# Side-chain swaps in a nanobody against acyl carrier protein

The target is acyl carrier protein from Bacteroidia: MITLNEFVAKFASEFDETPVEKFTPSTVYKELDEWGSLTALSIISMIDEEFDKFLTGADLRSVSTIEELYGLIQTK

The starting nanobody, numbered sequentially rather than by an antibody scheme: QVQLVESGGGLVQAGGSLRLSCGASGTVSNILSMGWYRQASGKQRELVASIYDDGDIYYADSVKGRFTISRDNAKNTVYLQMNSLKPEDTAVYYCKAMQARGGGLLIYWGQGTQVTVSS

Predicted starting complex, target first:
Amino acid sequence: MITLNEFVAKFASEFDETPVEKFTPSTVYKELDEWGSLTALSIISMIDEEFDKFLTGADLRSVSTIEELYGLIQTK
Amino acid sequence: QVQLVESGGGLVQAGGSLRLSCGASGTVSNILSMGWYRQASGKQRELVASIYDDGDIYYADSVKGRFTISRDNAKNTVYLQMNSLKPEDTAVYYCKAMQARGGGLLIYWGQGTQVTVSS
Repeated sequence: MITLNEFVAKFASEFDETPVEKFTPSTVYKELDEWGSLTALSIISMIDEEFDKFLTGADLRSVSTIEELYGLIQTK
Repeated sequence: QVQLVESGGGLVQAGGSLRLSCGASGTVSNILSMGWYRQASGKQRELVASIYDDGDIYYADSVKGRFTISRDNAKNTVYLQMNSLKPEDTAVYYCKAMQARGGGLLIYWGQGTQVTVSS
């Protein structure tokens, strides 16, 4: 399983316009200007590819930070 | 259902050391991770270090080489050894635990303990 640092980097790679320095484990991703339904679908797809786990929009809304999302993935 | 109690904060001179402890009590099964966040005045809360149940450890770049996180699984206690402290380490330090429950995640925070590093 990839590390938290590696997950933050992969999360950031799904964004086209957000500078990489905005992404830390503490980032509240729903507050990013670029966050929306398209980026949410990209994140769900990335998680399926990297972890073989299916998350929903409700799952993404249930946590706030990238680190919490990393933890949530491990519960699936 | 999980309560976190921090201890070990205080005032210390630059270059000094402190050790923080955070004990978890209550329904403590299936805790995925325990870790430390900090929040300096006027700043956002940042993850400092975390330790996962598989032994994986995260450190923020600003503390690597100076801070060491460890966990006593028998006591459900996490420790943060903070060495070579700098004034920029001044913050309230919060313990956080993440617990797996029914395909979801429960998040718990401690009350915070103040760390002040004087120059």

Every structure and outcome here comes from computation, not from measured binding.

## Round 1: Ser50Arg

Q: The binder's Ser50, in CDR2, grazes the target's Leu4. What does arginine do here?

A: It brings a large predicted loss, and the complex can no longer be modelled reliably. Arginine probably needs more room than this spot offers.

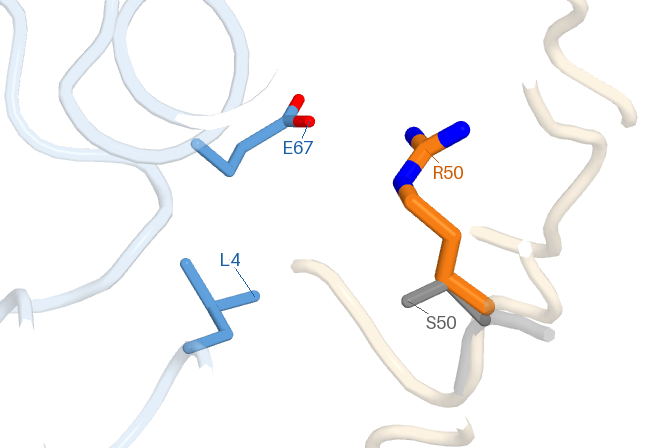
Ser50Arg near target Leu4 and Glu67, with the old side chain gray, the new one orange and target residues blue. The close-ups each come from a single predicted structure, whose polar contacts are dashed; the text follows the consensus of the predictions, so the two can differ.

## Round 2: Gly103Leu + Leu105Met

Q: In CDR3, Gly103 makes backbone hydrogen bonds to target Thr75 and Lys76, while Leu105 rests against Glu68, Gly71 and Leu72. How do these swaps fare?

A: The pair underperforms in silico. Both positions keep their partners, and Leu103 also leans on Lys76, but the binder's Ala100 leaves target Thr75. The loop may sit less snugly.

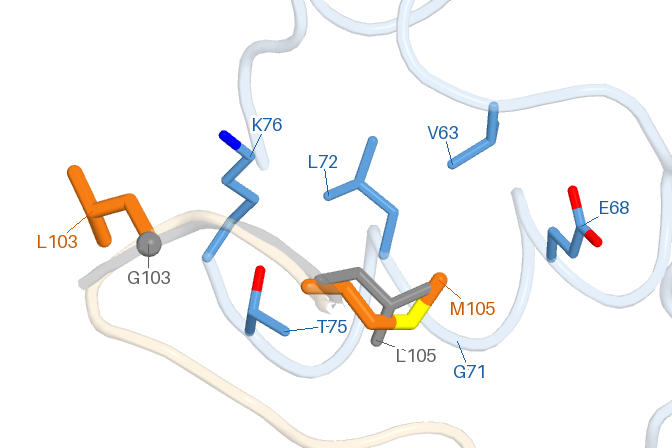
Gly103Leu + Leu105Met with target Glu68, Gly71, Leu72, Thr75 and Lys76.

## Round 3: Asp54Gly

Q: CDR2's Asp54 has no lasting contact with the target. Does removing its side chain matter?

A: The prediction is essentially unchanged. Gly54 is also unengaged, though the binder's Tyr52 now meets target Leu4.

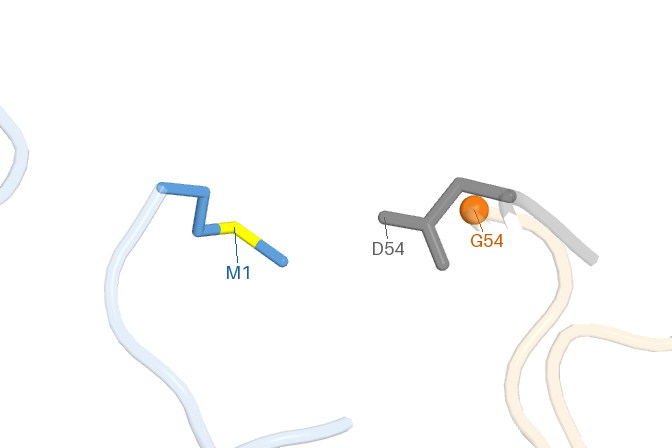
Asp54Gly with target Met1.

## Round 4: Tyr52Thr + Gly103Lys

Q: CDR2's Tyr52 hydrogen-bonds to target Glu67 and lies against Tyr70, and Gly103 holds the target's tail through its backbone. What happens when both change?

A: Predicted binding stays level. Thr52 disengages, but Lys103 keeps the backbone bonds and nestles against target Lys76, and the binder's Asp56 bonds to the backbone of target Leu4. Gains may offset losses.

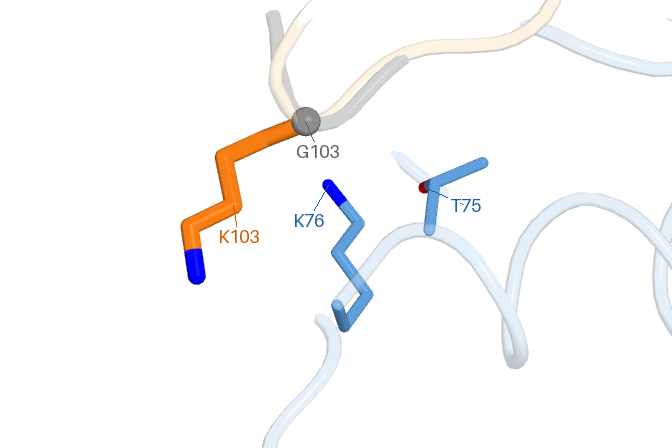
Gly103Lys with target Thr75 and Lys76.

## Round 5: Lys96Glu

Q: CDR3's Lys96 forms salt bridges with target Glu67 and Glu68. What follows from reversing its charge?

A: The swap is predicted to impair binding severely. The nanobody docks differently, with Glu96 hydrogen-bonded to target Thr3 and Asn5. Repulsion from the two glutamates likely disfavors the original pose.

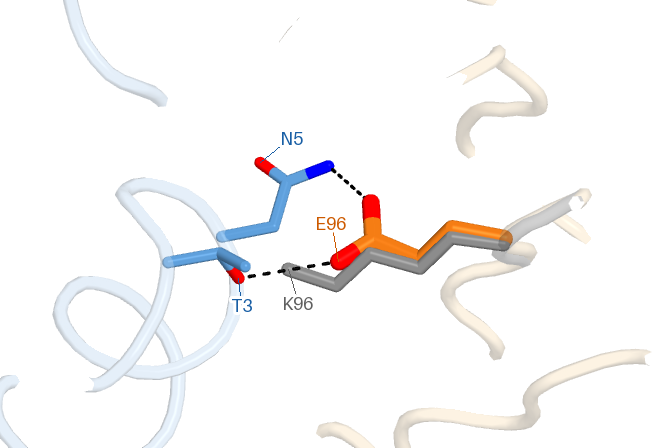
Lys96Glu with target Thr3 and Asn5, the old binder superimposed on the new pose.

## Round 6: Gly104Gln + Leu105Trp

Q: The binder's Gly104 skims target Leu72 and Thr75, and Leu105 covers Glu68, Gly71 and Leu72. How do larger residues fare?

A: They underperform badly in silico, leaving no dependable model of the complex. Crowding against the target helix is plausible, from either swap or both.

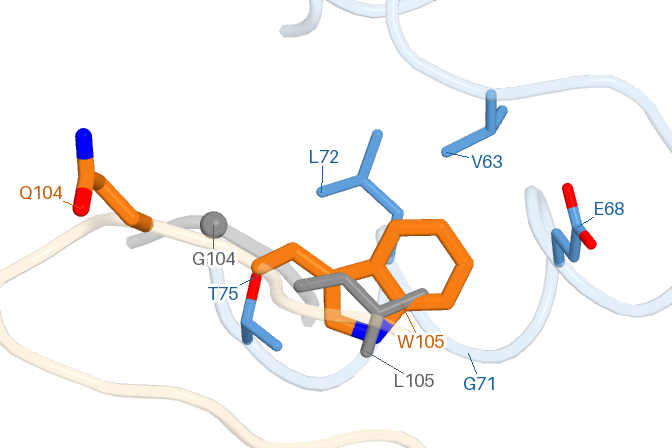
Gly104Gln + Leu105Trp with target Glu68, Gly71, Leu72 and Thr75.

## Round 7: Asp54Glu

Q: The binder's Asp54 stands clear of the target. What about a longer acid?

A: It is a draw in silico. Glu54 only brushes target Gln74, and the binder's Tyr52 again meets Leu4. Position 54 seems peripheral.

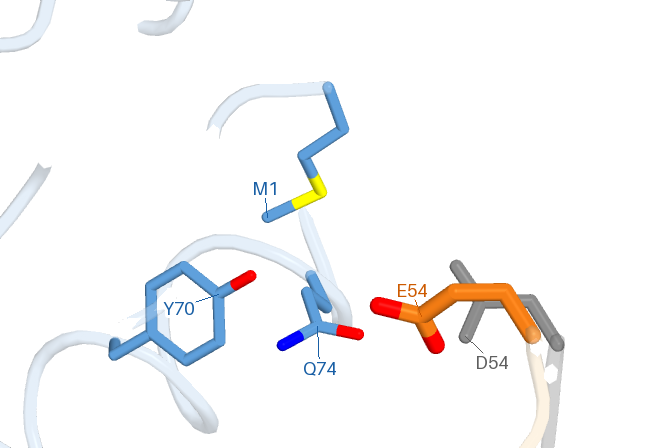
Asp54Glu with target Met1, Tyr70 and Gln74.

## Round 8: Asp56Leu

Q: CDR2's Asp56 makes glancing contact with target Thr3, Leu4 and Tyr70. What does leucine change?

A: It is predicted to boost binding, and this design becomes the running best. Leu56 settles against target Met1 and Thr3, probably covering surface that the short, charged aspartate used poorly.

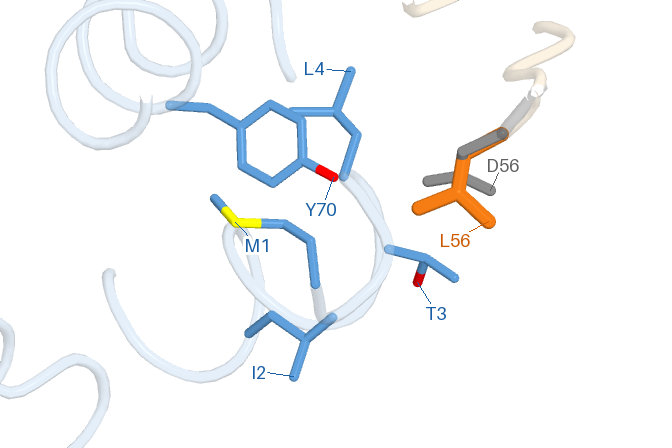
Asp56Leu with target Met1, Thr3, Leu4 and Tyr70.

## Round 9: Tyr58Leu + Gly103Asp

Q: CDR2's Tyr58 spans target Leu4, Asn5 and Pro25, while Gly103 bonds to Thr75 and Lys76. How do leucine and aspartate compare?

A: The result is a large predicted loss. Asp103 keeps the backbone bonds, but Leu58 reaches only Leu4. The binder's Leu47 and Ala100 also slip off target Glu67 and Thr75, respectively. Losing the broad ring may hurt, as may adding an acid near an acidic surface.

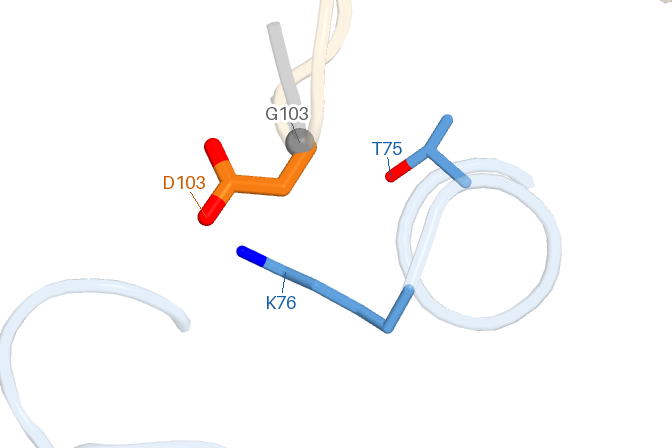
Gly103Asp with target Thr75 and Lys76.

## Round 10: Gly103Pro

Q: The binder's Gly103 grips target Thr75 and Lys76 by its backbone. What does rigid proline do?

A: Predicted binding holds steady. The bonds survive, so glycine's flexibility appears dispensable.

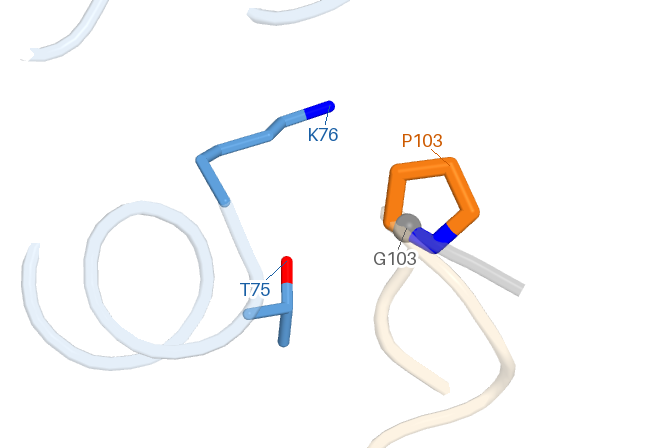
Gly103Pro with target Thr75 and Lys76.

## Round 11: Ser33Arg + Tyr52Phe

Q: CDR1's Ser33 lies just within reach of target Glu67, to which Tyr52 hydrogen-bonds. What comes of adding a positive charge and removing tyrosine's hydroxyl?

A: The pair is predicted to diminish binding sharply, and no trustworthy pose emerges. Round 4 tolerated losing Tyr52, so arginine's bulk is the likelier cause, though it is not tested alone.

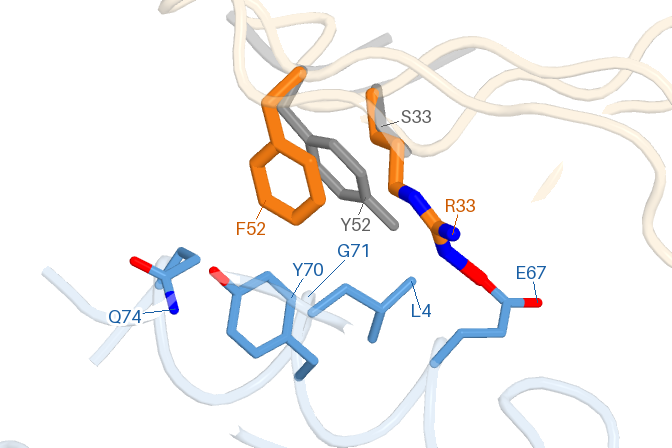
Ser33Arg + Tyr52Phe with target Leu4, Glu67, Tyr70, Gly71 and Gln74.

## Round 12: Met98Leu + Gly103Ser

Q: CDR3's Met98 presses against target Glu67 and Glu68, and Gly103 bonds to Thr75 and Lys76. Where do leucine and serine leave the design?

A: It outperforms the running best in silico, and both swaps carry forward. Ser103 keeps the backbone bonds, Leu98 touches the target only lightly, and the binder's Tyr52 loses its bond to Glu67. These contacts do not explain the gain.

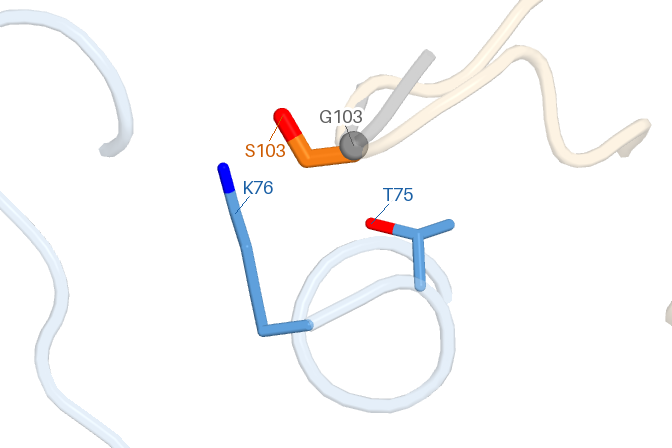
Gly103Ser with target Thr75 and Lys76.

## Round 13: Lys96Asn

Q: The binder's Lys96 pairs with target Glu67 and Glu68. How does a neutral amide compare?

A: Asparagine gives a predicted loss. It scarcely reaches Glu67, and the salt bridges vanish, although the binder's Tyr52 regains its Glu67 bond. Together with round 5, this suggests a need for a long, positive side chain.

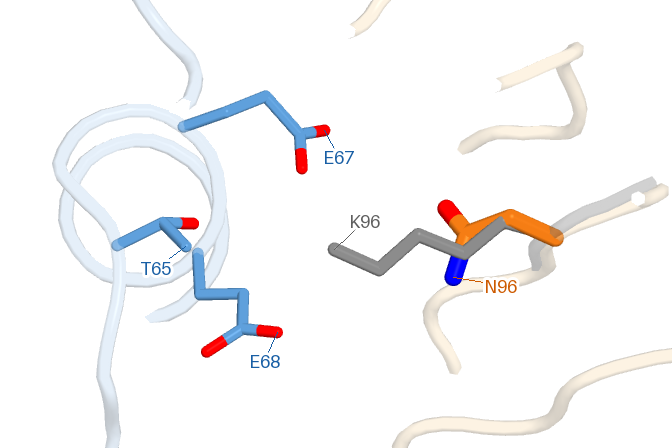
Lys96Asn with target Thr65, Glu67 and Glu68.

## Round 14: Leu98Glu + Ile107Phe

Q: In CDR3, Leu98 sits loosely by target Glu67, Glu68 and Gly71, and Ile107 contacts Glu68. What do an acid and an aromatic ring bring?

A: They bring a steep predicted loss. Phe107 adds target Val63 and Tyr52 regains its Glu67 bond, but Glu98 lands near Glu67, and the binder's Lys96 and Leu105 no longer fit closely against Glu68. Charge repulsion is the likely problem, though phenylalanine may contribute.

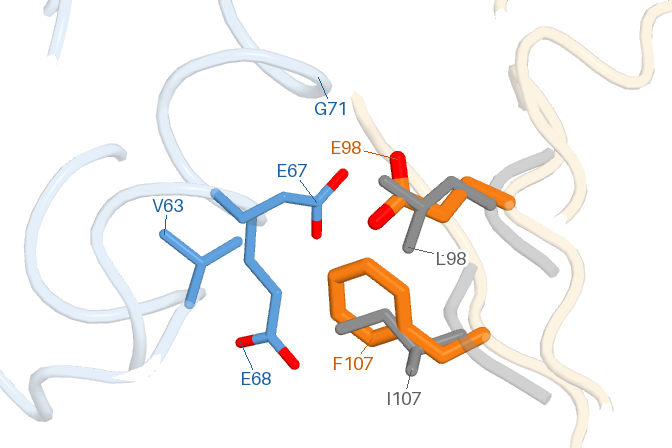
Leu98Glu + Ile107Phe with target Val63, Glu67, Glu68 and Gly71.

## Round 15: Met34Val + Tyr52Trp

Q: CDR1's Met34 makes no regular target contact, and Tyr52 now rests only on target Tyr70. How do valine and tryptophan fare?

A: They are predicted to improve binding, and both join the running best. Trp52 spreads across target Glu67, Tyr70, Gly71 and Gln74, and the binder's Leu32 meets Gly71. The wider ring plausibly exploits the flat helix surface around that glycine, though Val34, still out of contact, could help indirectly.

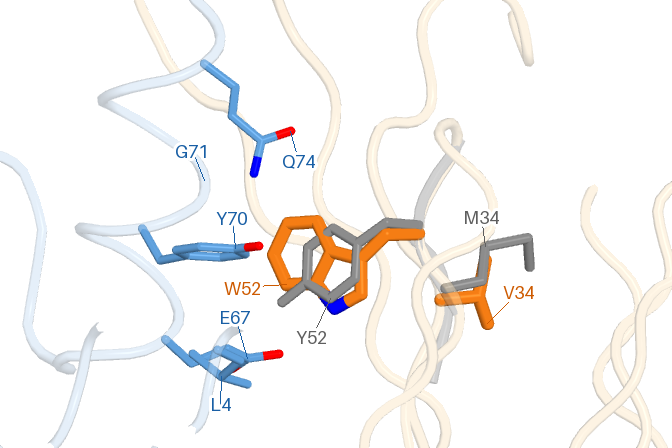
Met34Val + Tyr52Trp with target Glu67, Tyr70, Gly71 and Gln74.

## Round 16: Tyr58Trp + Ser103Ile

Q: The binder's Tyr58 covers target Leu4, Asn5 and Pro25, and Ser103 bonds to Thr75 and Lys76. What does extra bulk at both do?

A: The design underperforms in silico. Ile103 retains the backbone bonds, and Trp58 keeps Leu4 and Pro25 while trading its close fit against Asn5 for a hydrogen bond. Such small changes leave the cause unclear.

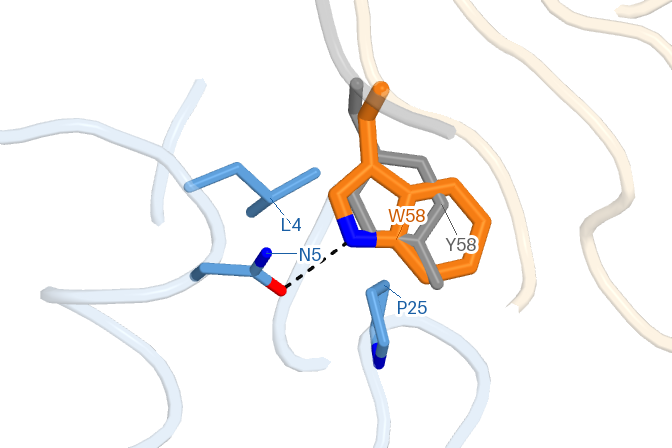
Tyr58Trp with target Leu4, Asn5 and Pro25.

## Round 17: Leu56Glu

Q: The binder's Leu56 now leans on target Thr3. What if it becomes glutamate?

A: The prediction hardly moves, so leucine stays. Glu56 contacts target Thr3 and Tyr70, and hydrogen-bonds to Tyr70 and the Leu4 backbone. The advantage over aspartate may therefore lie in reach and fit more than hydrophobicity.

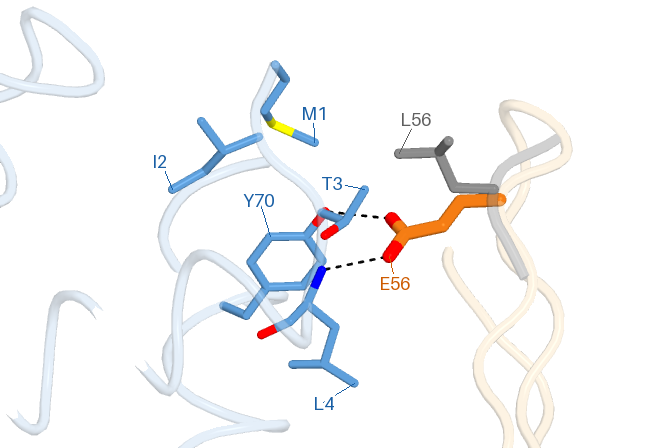
Leu56Glu with target Thr3, Leu4 and Tyr70.

## The overall best design

The round 15 design carries Met34Val + Tyr52Trp + Asp56Leu + Met98Leu + Gly103Ser. It far outperforms the start in silico, with a confidently modelled interface.

Its sequence: QVQLVESGGGLVQAGGSLRLSCGASGTVSNILSVGWYRQASGKQRELVASIWDDGLIYYADSVKGRFTISRDNAKNTVYLQMNSLKPEDTAVYYCKALQARGSGLLIYWGQGTQVTVSS

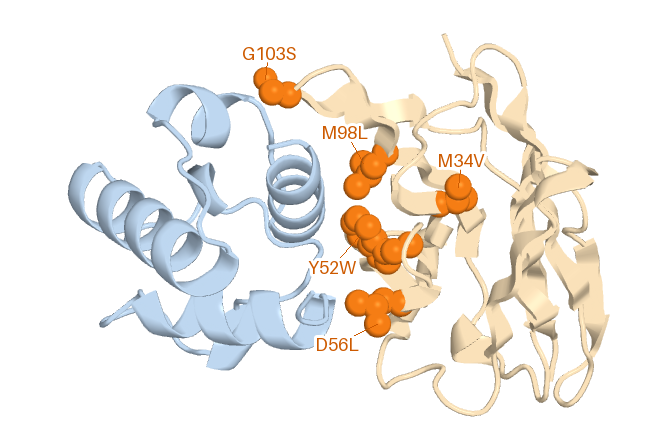
The final complex, with the target pale blue, the binder pale orange and the changed side chains as orange spheres.

## What this target wants

The predictions center on the target's Glu67 and Glu68. They favor lysine at binder position 96 to pair with both, and disfavor acids at 96 and probably 98. Around this core, framework Tyr37 hydrogen-bonds to Glu67, and the aliphatic Leu47, Leu98, Leu105 and Ile107 supply close contacts.

The favored design sets tryptophan at binder position 52 against the target helix, and keeps tyrosine at 58 over target Leu4, Asn5 and Pro25. Position 56 does well with leucine or glutamate. Position 103 binds the target's tail through its backbone, with serine, glycine and proline all tolerated, while 54 seems to matter little.

The predictions argue against arginine at binder position 50 and, less certainly, against arginine at 33 or added bulk at 104 and 105.